# Substitutions in a minibinder against bacterial aspartate 1-decarboxylase

The target is bacterial aspartate 1-decarboxylase.

Target sequence: MLRTLLKAKLRGGRLTGTELHYEGSIAIDRRLMEAADILAGEQVHVLNLSNGSRLITYAIPAPAASGALALRGAAARLGQTGDEVILLTYAQVDDLEARSFRSRVVHLGKHNRLAGKTPKRKA

Starting binder sequence: SDDEAFHEFMSEVLDFESQEEILEVAKKKLSPKVFEMAKKFLEENPGLSLEELDKKYEEYRQKWLKNWLKKNQ

The predicted pose of the binder on its target:
């Protein structure tokens, strides 16, 4: 039996743009996709904390270190630049593997840069 | 690509101590083409603190991303 489990979560991000009249997708900075183990074409759920919407789309890689989180196509109606979003991906996991399966949480800081675990403070 | 290498390097500008260090590390770490991109950017923004430079870089990055999105659909 397969279970649908949370695979990855990108949190702390903000939309960088919307493009209504293009193919529907979310363009994601390739460095962020790599950190979250998200492949091109993978299904992505976008939770918009600014307006409460939830949409399901697919990932297209944007240039590495671009900070891109951009909604395209019809999905662009469900957000605007600056909205705070959470991206979720799911996996189908066999029942035995599911008991030890762990999701990956990627934290984004200012400008959608990877925050990591090294807080940065100047004295 | 050269653009990606430039953006990856410049996204960490606040991790440096000075603009001089940025140039020193860029010369060692980046290809000659990408080093010249970083050097030109710093020359066009003289006298800025690292915080001010990061803000200018972020403005540049957002404009570049907007253009990329237009070209790619």
């Amino acid at each position: 039996m397969l279970r649908t489990l949370l695979k990855a979560k990108l949190r702390g991000g903000r939309l960088t743009g919307t493009e209504l009249h293009y193919e529907g997708s979310i363009a994601i900075d390739r460095r962020l996709m790599e950190a979250a183990d998200i492949l091109a074409g993978e299904q992505v759920h976008v939770l918009n904390l600014s307006n409460g919407s939830r949409l399901i789309t697919y990932a297209i890689p944007a240039p590495a270190a671009s900070g891109a989180l951009a909604l395209r196509g019809a999905a662009a109606r469900l957000g605007q630049t600056g909205d705070e979003v959470i991206l979720l991906t799911y996996a189908q996991v066999d029942d035995l593997e599911a008991r030890s399966f762990r999701s990956r949480v990627v934290h984004l800081g200012k400008h959608n840069r990877l925050a990591g675990k090294t807080p940065k403070r100047k004295a | 690509s050269d653009d990606e290498a430039f953006h990856e390097f410049m996204s960490e500008v606040l991790d440096f101590e000075s603009q001089e260090e940025i140039l020193e590390v860029a010369k060692k770490k980046l290809s000659p083409k990408v080093f010249e991109m970083a050097k030109k950017f710093l020359e066009e923004n003289p006298g800025l603190s690292l915080e001010e430079l990061d803000k200018k870089y972020e403005e540049y990055r957002q404009k570049w991303l907007k253009n990329w999105l237009k070209k790619n659909q």

All structures and binding effects described here are computed, and none has been measured.

## Trial 1: E58S/W64F/K70M

In the starting binder, the first incumbent, E58 lies against target H111 and forms a salt bridge with R113. Binder W64 rests on target P63 and S66, and binder K70 grazes target Y22.

The E58S/W64F/K70M variant's predicted affinity decreases, and the incumbent stays. The variant cannot be placed reliably on the target. Losing an ion pair and shrinking an aromatic surface may both contribute, but their effects cannot be separated.

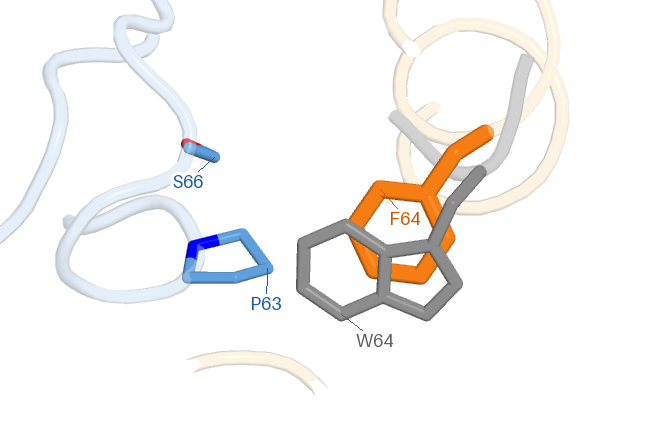
Binder W64F beside target P63 and S66, with the old side chain gray, the new one orange and target residues blue. These views use one predicted model apiece and draw its polar contacts as dashes; the description keeps to bonds found in a majority of the models.

## Trial 2: Y57R/E58Q/L69M

Binder Y57 brushes target A65 and R113, E58 meets target H111 and R113, and L69 sits on target A70.

Introducing Y57R/E58Q/L69M brings a predicted decline in binding, so the set is dropped. The binder shifts: its R57 finds no lasting partner, Q58 hydrogen-bonds to target H111, and M69 touches target E19, A70 and R72. Target R113 loses its salt bridges to binder positions 54 and 58 and gains one to E12. Added positive charge near R113 may be unfavorable, though no substitution is isolated.

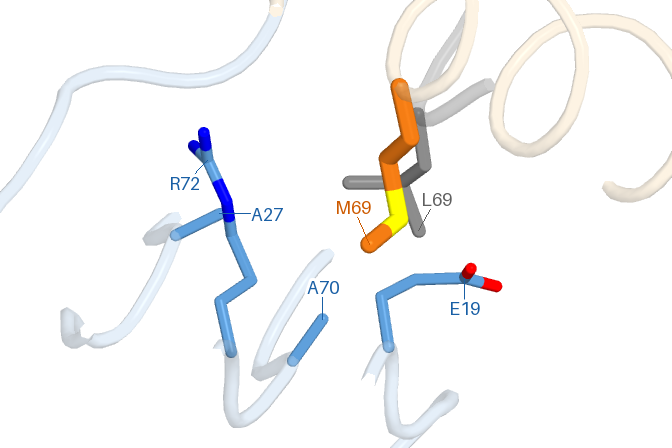
Binder L69M with target E19, A27, A70 and R72.

## Trial 3: E58K/L65I/Q73Y

This set replaces the same binder glutamate, along with L65, which contacts target A68, and the terminal Q73, which lies on target Y22.

Per the model, E58K/L65I/Q73Y probably leaves recognition of the target intact, and the incumbent is unchanged. In a shifted pose, binder K58 still touches target H111, and I65 covers target T16, S66 and A68. Binder Y73 meets target I60 and R72 and hydrogen-bonds to the P61 backbone. These contacts may offset the lost salt bridge at position 58.

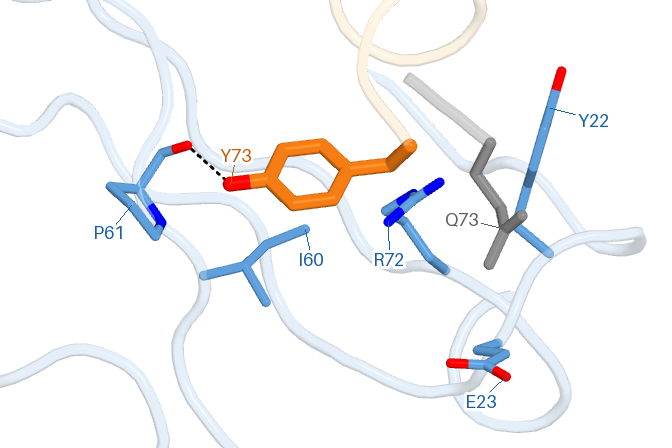
Binder Q73Y with target Y22, E23, I60, P61 and R72.

## Trial 4: E4S/D15W/L65Q

Binder E4 pairs with target R30, lies along P63 and A64, and hydrogen-bonds to the A64 backbone. Binder D15 touches target K120, and L65 touches target A68.

With E4S/D15W/L65Q, predicted binding weakens, and the set is discarded. No dependable bound structure emerges. Serine removes the charge facing target R30, tryptophan adds bulk, and glutamine brings an amide to a nonpolar contact, so any of them could be responsible.

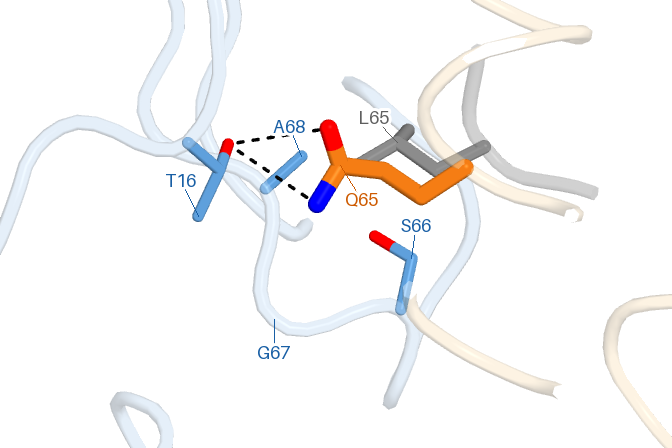
Binder L65Q with target T16, S66, G67 and A68.

## Trial 5: E4D

E4D keeps the binder's negative charge but shortens the side chain that reaches target R30, P63 and A64.

Modelled binding of the target deteriorates after E4D, and glutamate is retained. The variant's placement is again uncertain. Charge alone appears insufficient: in the starting pose, glutamate's extra methylene probably allows both packing and ion pairing.

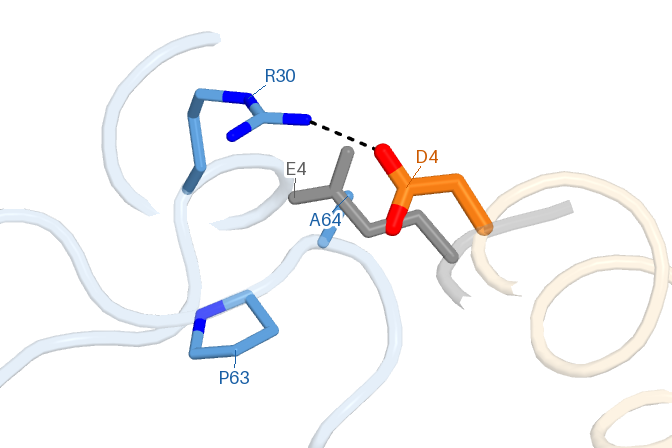
Binder E4D with target R30, P63 and A64.

## Trial 6: Q73N

Q73N shortens the binder's last residue, which rests on target Y22.

Carrying Q73N, the binder is predicted to bind like the incumbent, which remains in place. Asparagine keeps the contact with target Y22, suggesting that this chain end tolerates either amide length.

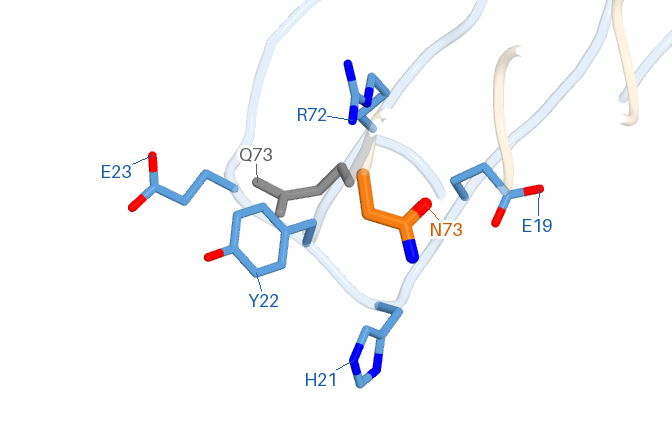
Binder Q73N with target E19, H21, Y22, E23 and R72.

## Trial 7: D15E

D15E lengthens an acidic residue on the binder's first helix that touches target K120.

The D15E variant's predicted affinity is maintained, and the substitution is not adopted. Glutamate lies against target T118 instead, apparently exchanging one modest contact on this loop for another.

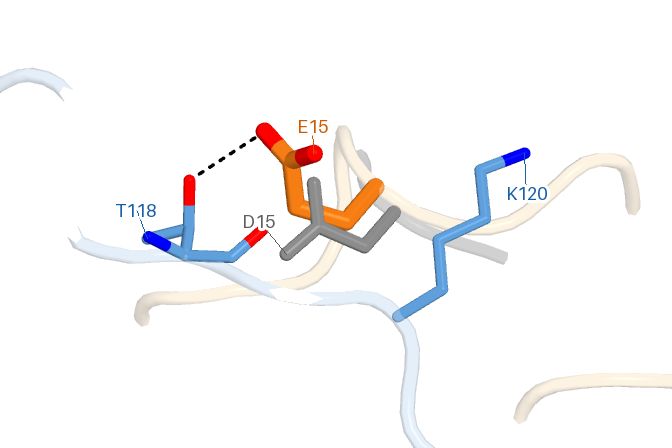
Binder D15E with target T118 and K120.

## Trial 8: Q62N

Binder Q62, on the fourth helix, has no persistent contact with the target.

Introducing Q62N gives a predicted improvement in binding, and the variant becomes the incumbent. Asparagine settles against target T16 and the binder moves. Binder S11 and D54 now touch target H111, with D54 also hydrogen-bonding to it. Target R113 loses its salt bridges to binder D54 and E58 and its hydrogen bond to the S11 backbone. The gain may come from this reseating around H111 as much as from the shorter amide's own contact.

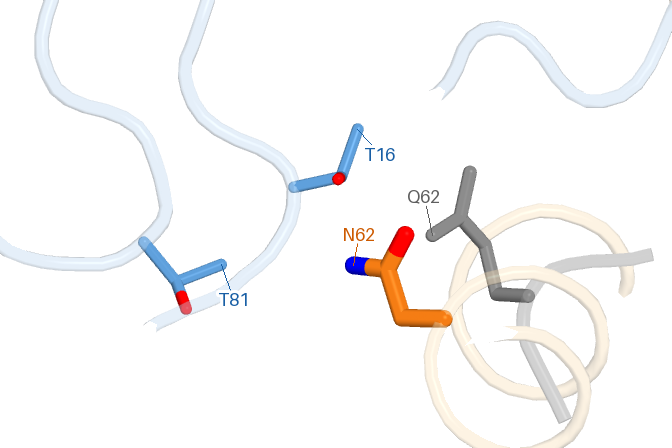
Binder Q62N with target T16 and T81.

## Trial 9: E12Y

In the new incumbent, binder E12 on the first helix only skims target R113.

Per the model, E12Y probably enhances recognition of the target, and it is carried forward with Q62N. The tyrosine lies against target R113, K117, T118 and P119 and hydrogen-bonds to the K117 backbone. The hydrogen bond between the binder's S11 backbone and target R113 also returns. Tyrosine plausibly suits this loop because its ring can cover proline and the aliphatic parts of long side chains while its hydroxyl remains available to bond.

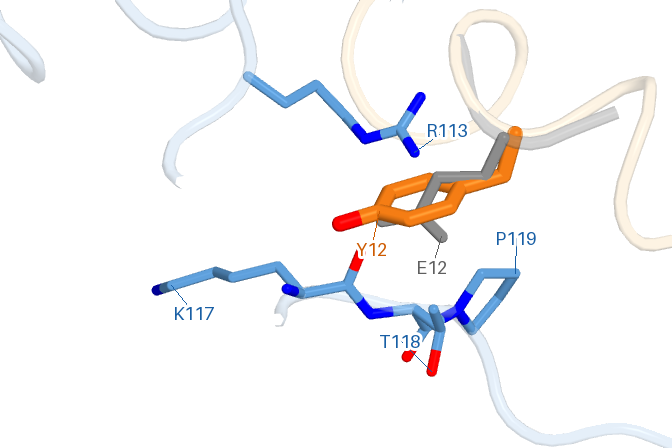
Binder E12Y with target R113, K117, T118 and P119.

## Trial 10: Y57H

Binder Y57, on the fourth helix, now makes only glancing contact with target H111.

With Y57H, predicted binding weakens sharply, so tyrosine stays. Histidine has no stable target contact. Binder S11 stops packing against target H111 and R113, and binder R61 loses its bond to the H111 backbone, although D15 gains a salt bridge with target R113. The tyrosine's own contact is too light to explain the loss; its larger ring may support neighboring binder residues.

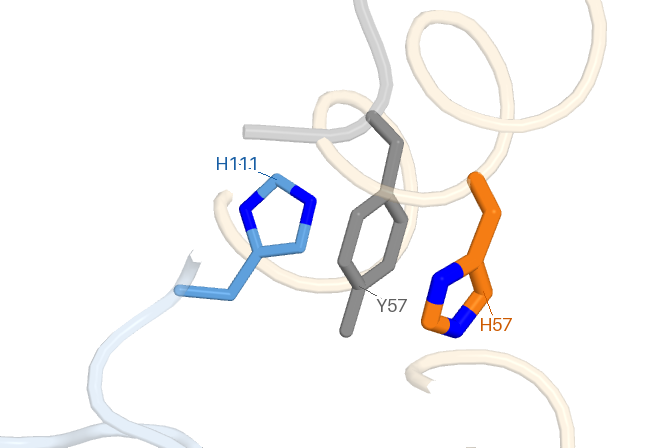
Binder Y57H with target H111.

## Trial 11: L69D

Binder L69, near the end of the fourth helix, rests on target A27 in the current pose.

Computed binding of the target deteriorates after L69D, which is rejected. Aspartate touches target Y22 and forms a salt bridge with R72, but it also approaches the like-charged target E19. Repulsion and the loss of nonpolar cover for A27 probably outweigh the new ion pair.

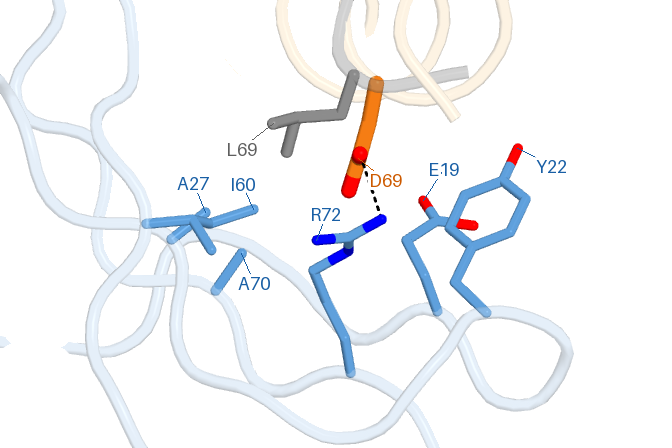
Binder L69D with target E19, Y22, A27, I60, A70 and R72.

## Trial 12: L65G

L65G removes a binder side chain that now spans target T16, S66 and A68.

Carrying L65G, the binder is predicted to bind far worse than the incumbent, and leucine is kept. Glycine makes no lasting target contact, and nearby binder W68 loses its contact with target A62. Glycine probably leaves a gap and may also loosen the helix. A need for nonpolar bulk fits the earlier sets containing isoleucine and glutamine here, although neither isolates the position.

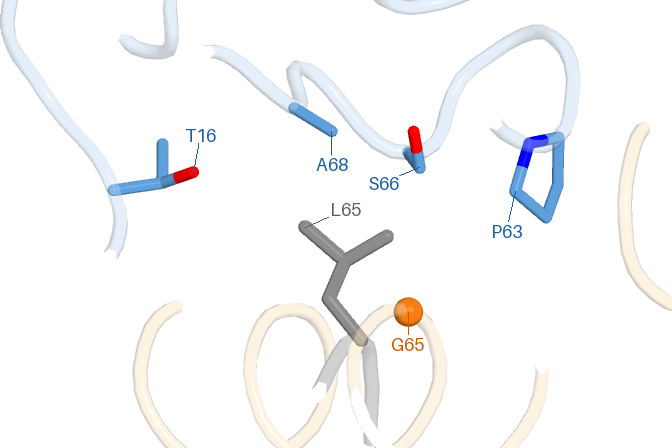
Binder L65G with target T16, P63, S66 and A68.

## Trial 13: E58I

Binder E58 still lies against target H111, but has lacked its salt bridge to R113 since Q62N.

The E58I variant's predicted affinity decreases greatly, and the incumbent stands. Isoleucine still touches target H111, but binder S11 loses that contact, and binder N62 and L65 both leave target T16. A branched, nonpolar side chain may disturb how the helix sits. Negative charge is not clearly required, since the set containing E58K is tolerated in the starting design.

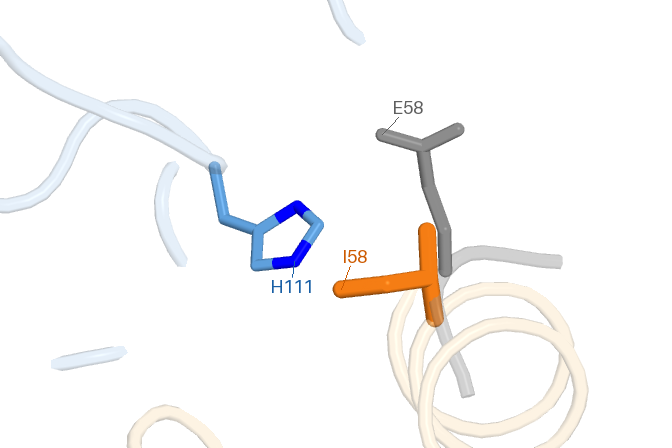
Binder E58I with target H111.

## Trial 14: L14E

Binder L14, on the first helix, is only just in contact with target K110.

Introducing L14E produces no clear shift in predicted binding, and it is not carried forward. Glutamate forms a salt bridge with target K110, while binder R61 loses its hydrogen bond to the target H111 backbone. The two effects may cancel, or an ion pair at the interface edge may simply add little.

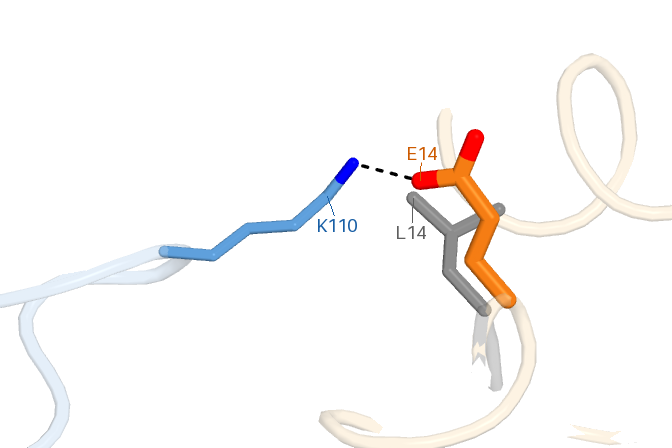
Binder L14E with target K110.

## Trial 15: H7F/K28E/L69F

Binder H7 lightly touches target A65 and S66, K28 on the second helix has no regular target partner, and L69 rests on target A27.

Per the model, H7F/K28E/L69F probably enhances recognition of the target, and all three substitutions join the incumbent. Binder F7 lies firmly on target A65 and S66, and F69 covers target A27, A62 and A70. Binder E28 forms a salt bridge with target R121 and hydrogen-bonds to the K122 backbone. Binder E4 gives up its bonds to target R30 and A64. Aromatic rings plausibly suit the alanine-rich surfaces, and an acid suits the basic tail, but no single substitution can be credited.

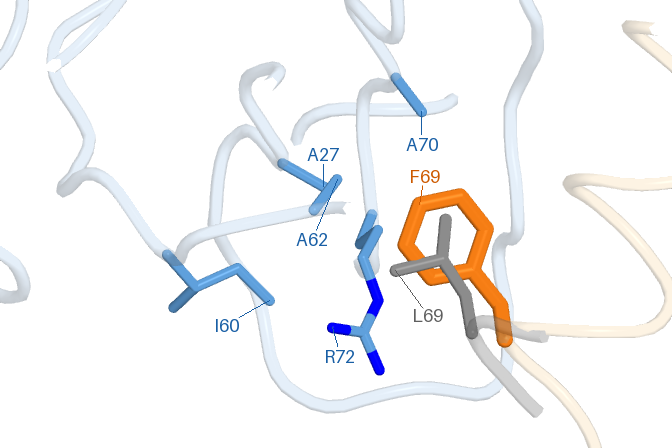
Binder L69F with target A27, I60, A62, A70 and R72.

## Trial 16: F9Y

F9Y adds a hydroxyl to a binder ring that now rests on target P119.

With F9Y, predicted binding holds steady, and phenylalanine is retained. Tyrosine keeps the contact with target P119, while binder Y12 loses contact with target G116. The ring probably supplies the useful interaction, as the hydroxyl gains no bond to the target.

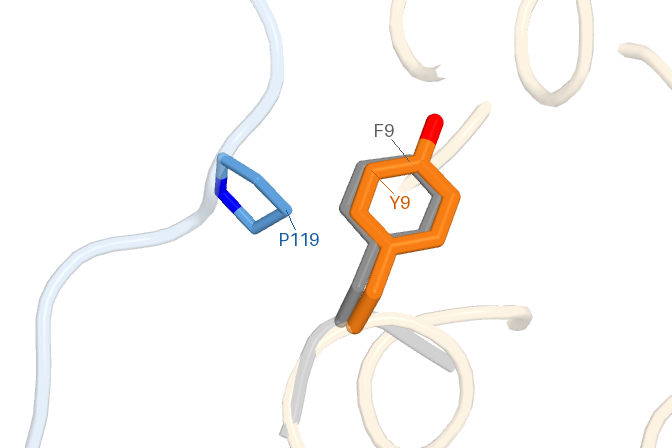
Binder F9Y with target P119.

## Trial 17: R61A

Binder R61, in the middle of the fourth helix, hydrogen-bonds to the backbone of target S66 and H111.

Predicted binding of the target deteriorates severely after R61A, and arginine stays. Alanine holds no target contact, and binder V25 loses contact with target P119 and K120. Salt bridges from binder E4 to target R30 and from binder D15 to target R113 do not compensate. Arginine's reach and hydrogen-bond donors probably anchor the binder to both target loops at once.

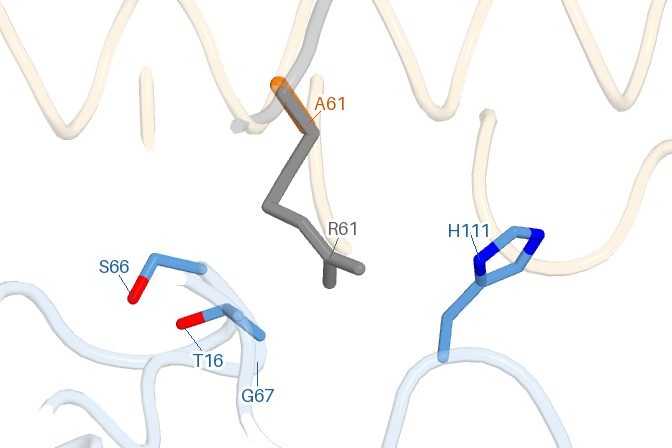
Binder R61A with target T16, S66, G67 and H111.

## Final design and interface preferences

The best design is the incumbent from trial 15, carrying H7F/E12Y/K28E/Q62N/L69F. It is predicted to bind far better than the starting design, and its interface is modelled with confidence.

Final binder sequence: SDDEAFFEFMSYVLDFESQEEILEVAKEKLSPKVFEMAKKFLEENPGLSLEELDKKYEEYRNKWLKNWFKKNQ

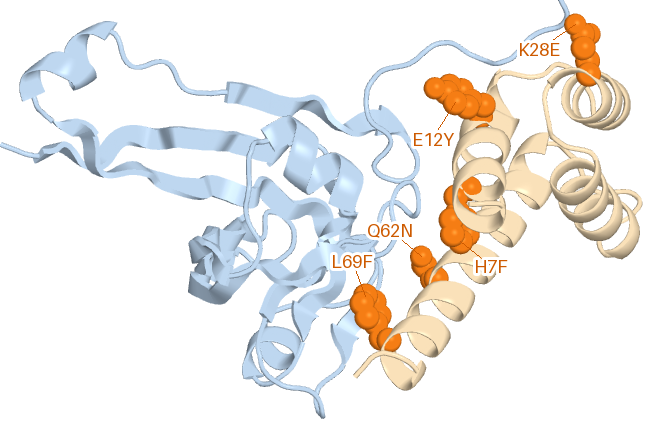
The final complex, with the target pale blue, the binder pale orange and side chains that differ from the start as orange spheres.

On the binder's fourth helix, the predictions favor arginine at 61 to bond with the target's S66 and H111 backbone, tyrosine at 57 and glutamate at 58 beside target H111, and asparagine at 62 against target T16. They also favor nonpolar bulk over the target's proline- and alanine-rich surface, supplied by binder L65, W64, W68, F69 and, from the first helix, F7. Of these, only L65 is tested alone against a side-chain deletion.

Along the target's tail from R113 to K122, the predictions favor tyrosine at binder position 12 and accept either phenylalanine or tyrosine at 9. Binder E28 complements target R121, although the evidence for it comes from a combined trial. Glutamate is preferred to aspartate at position 4 in the starting pose, and it pairs with target R31 in the final one. Binder positions 14, 15 and 73 tolerate the single substitutions tried.

The predictions disfavor stripping the side chain from binder position 61 or 65, histidine at 57, isoleucine at 58, and aspartate at 69 near target E19. A new salt bridge is not in itself a sign of progress: one between binder D15 and target R113 appears in every variant with a large predicted loss.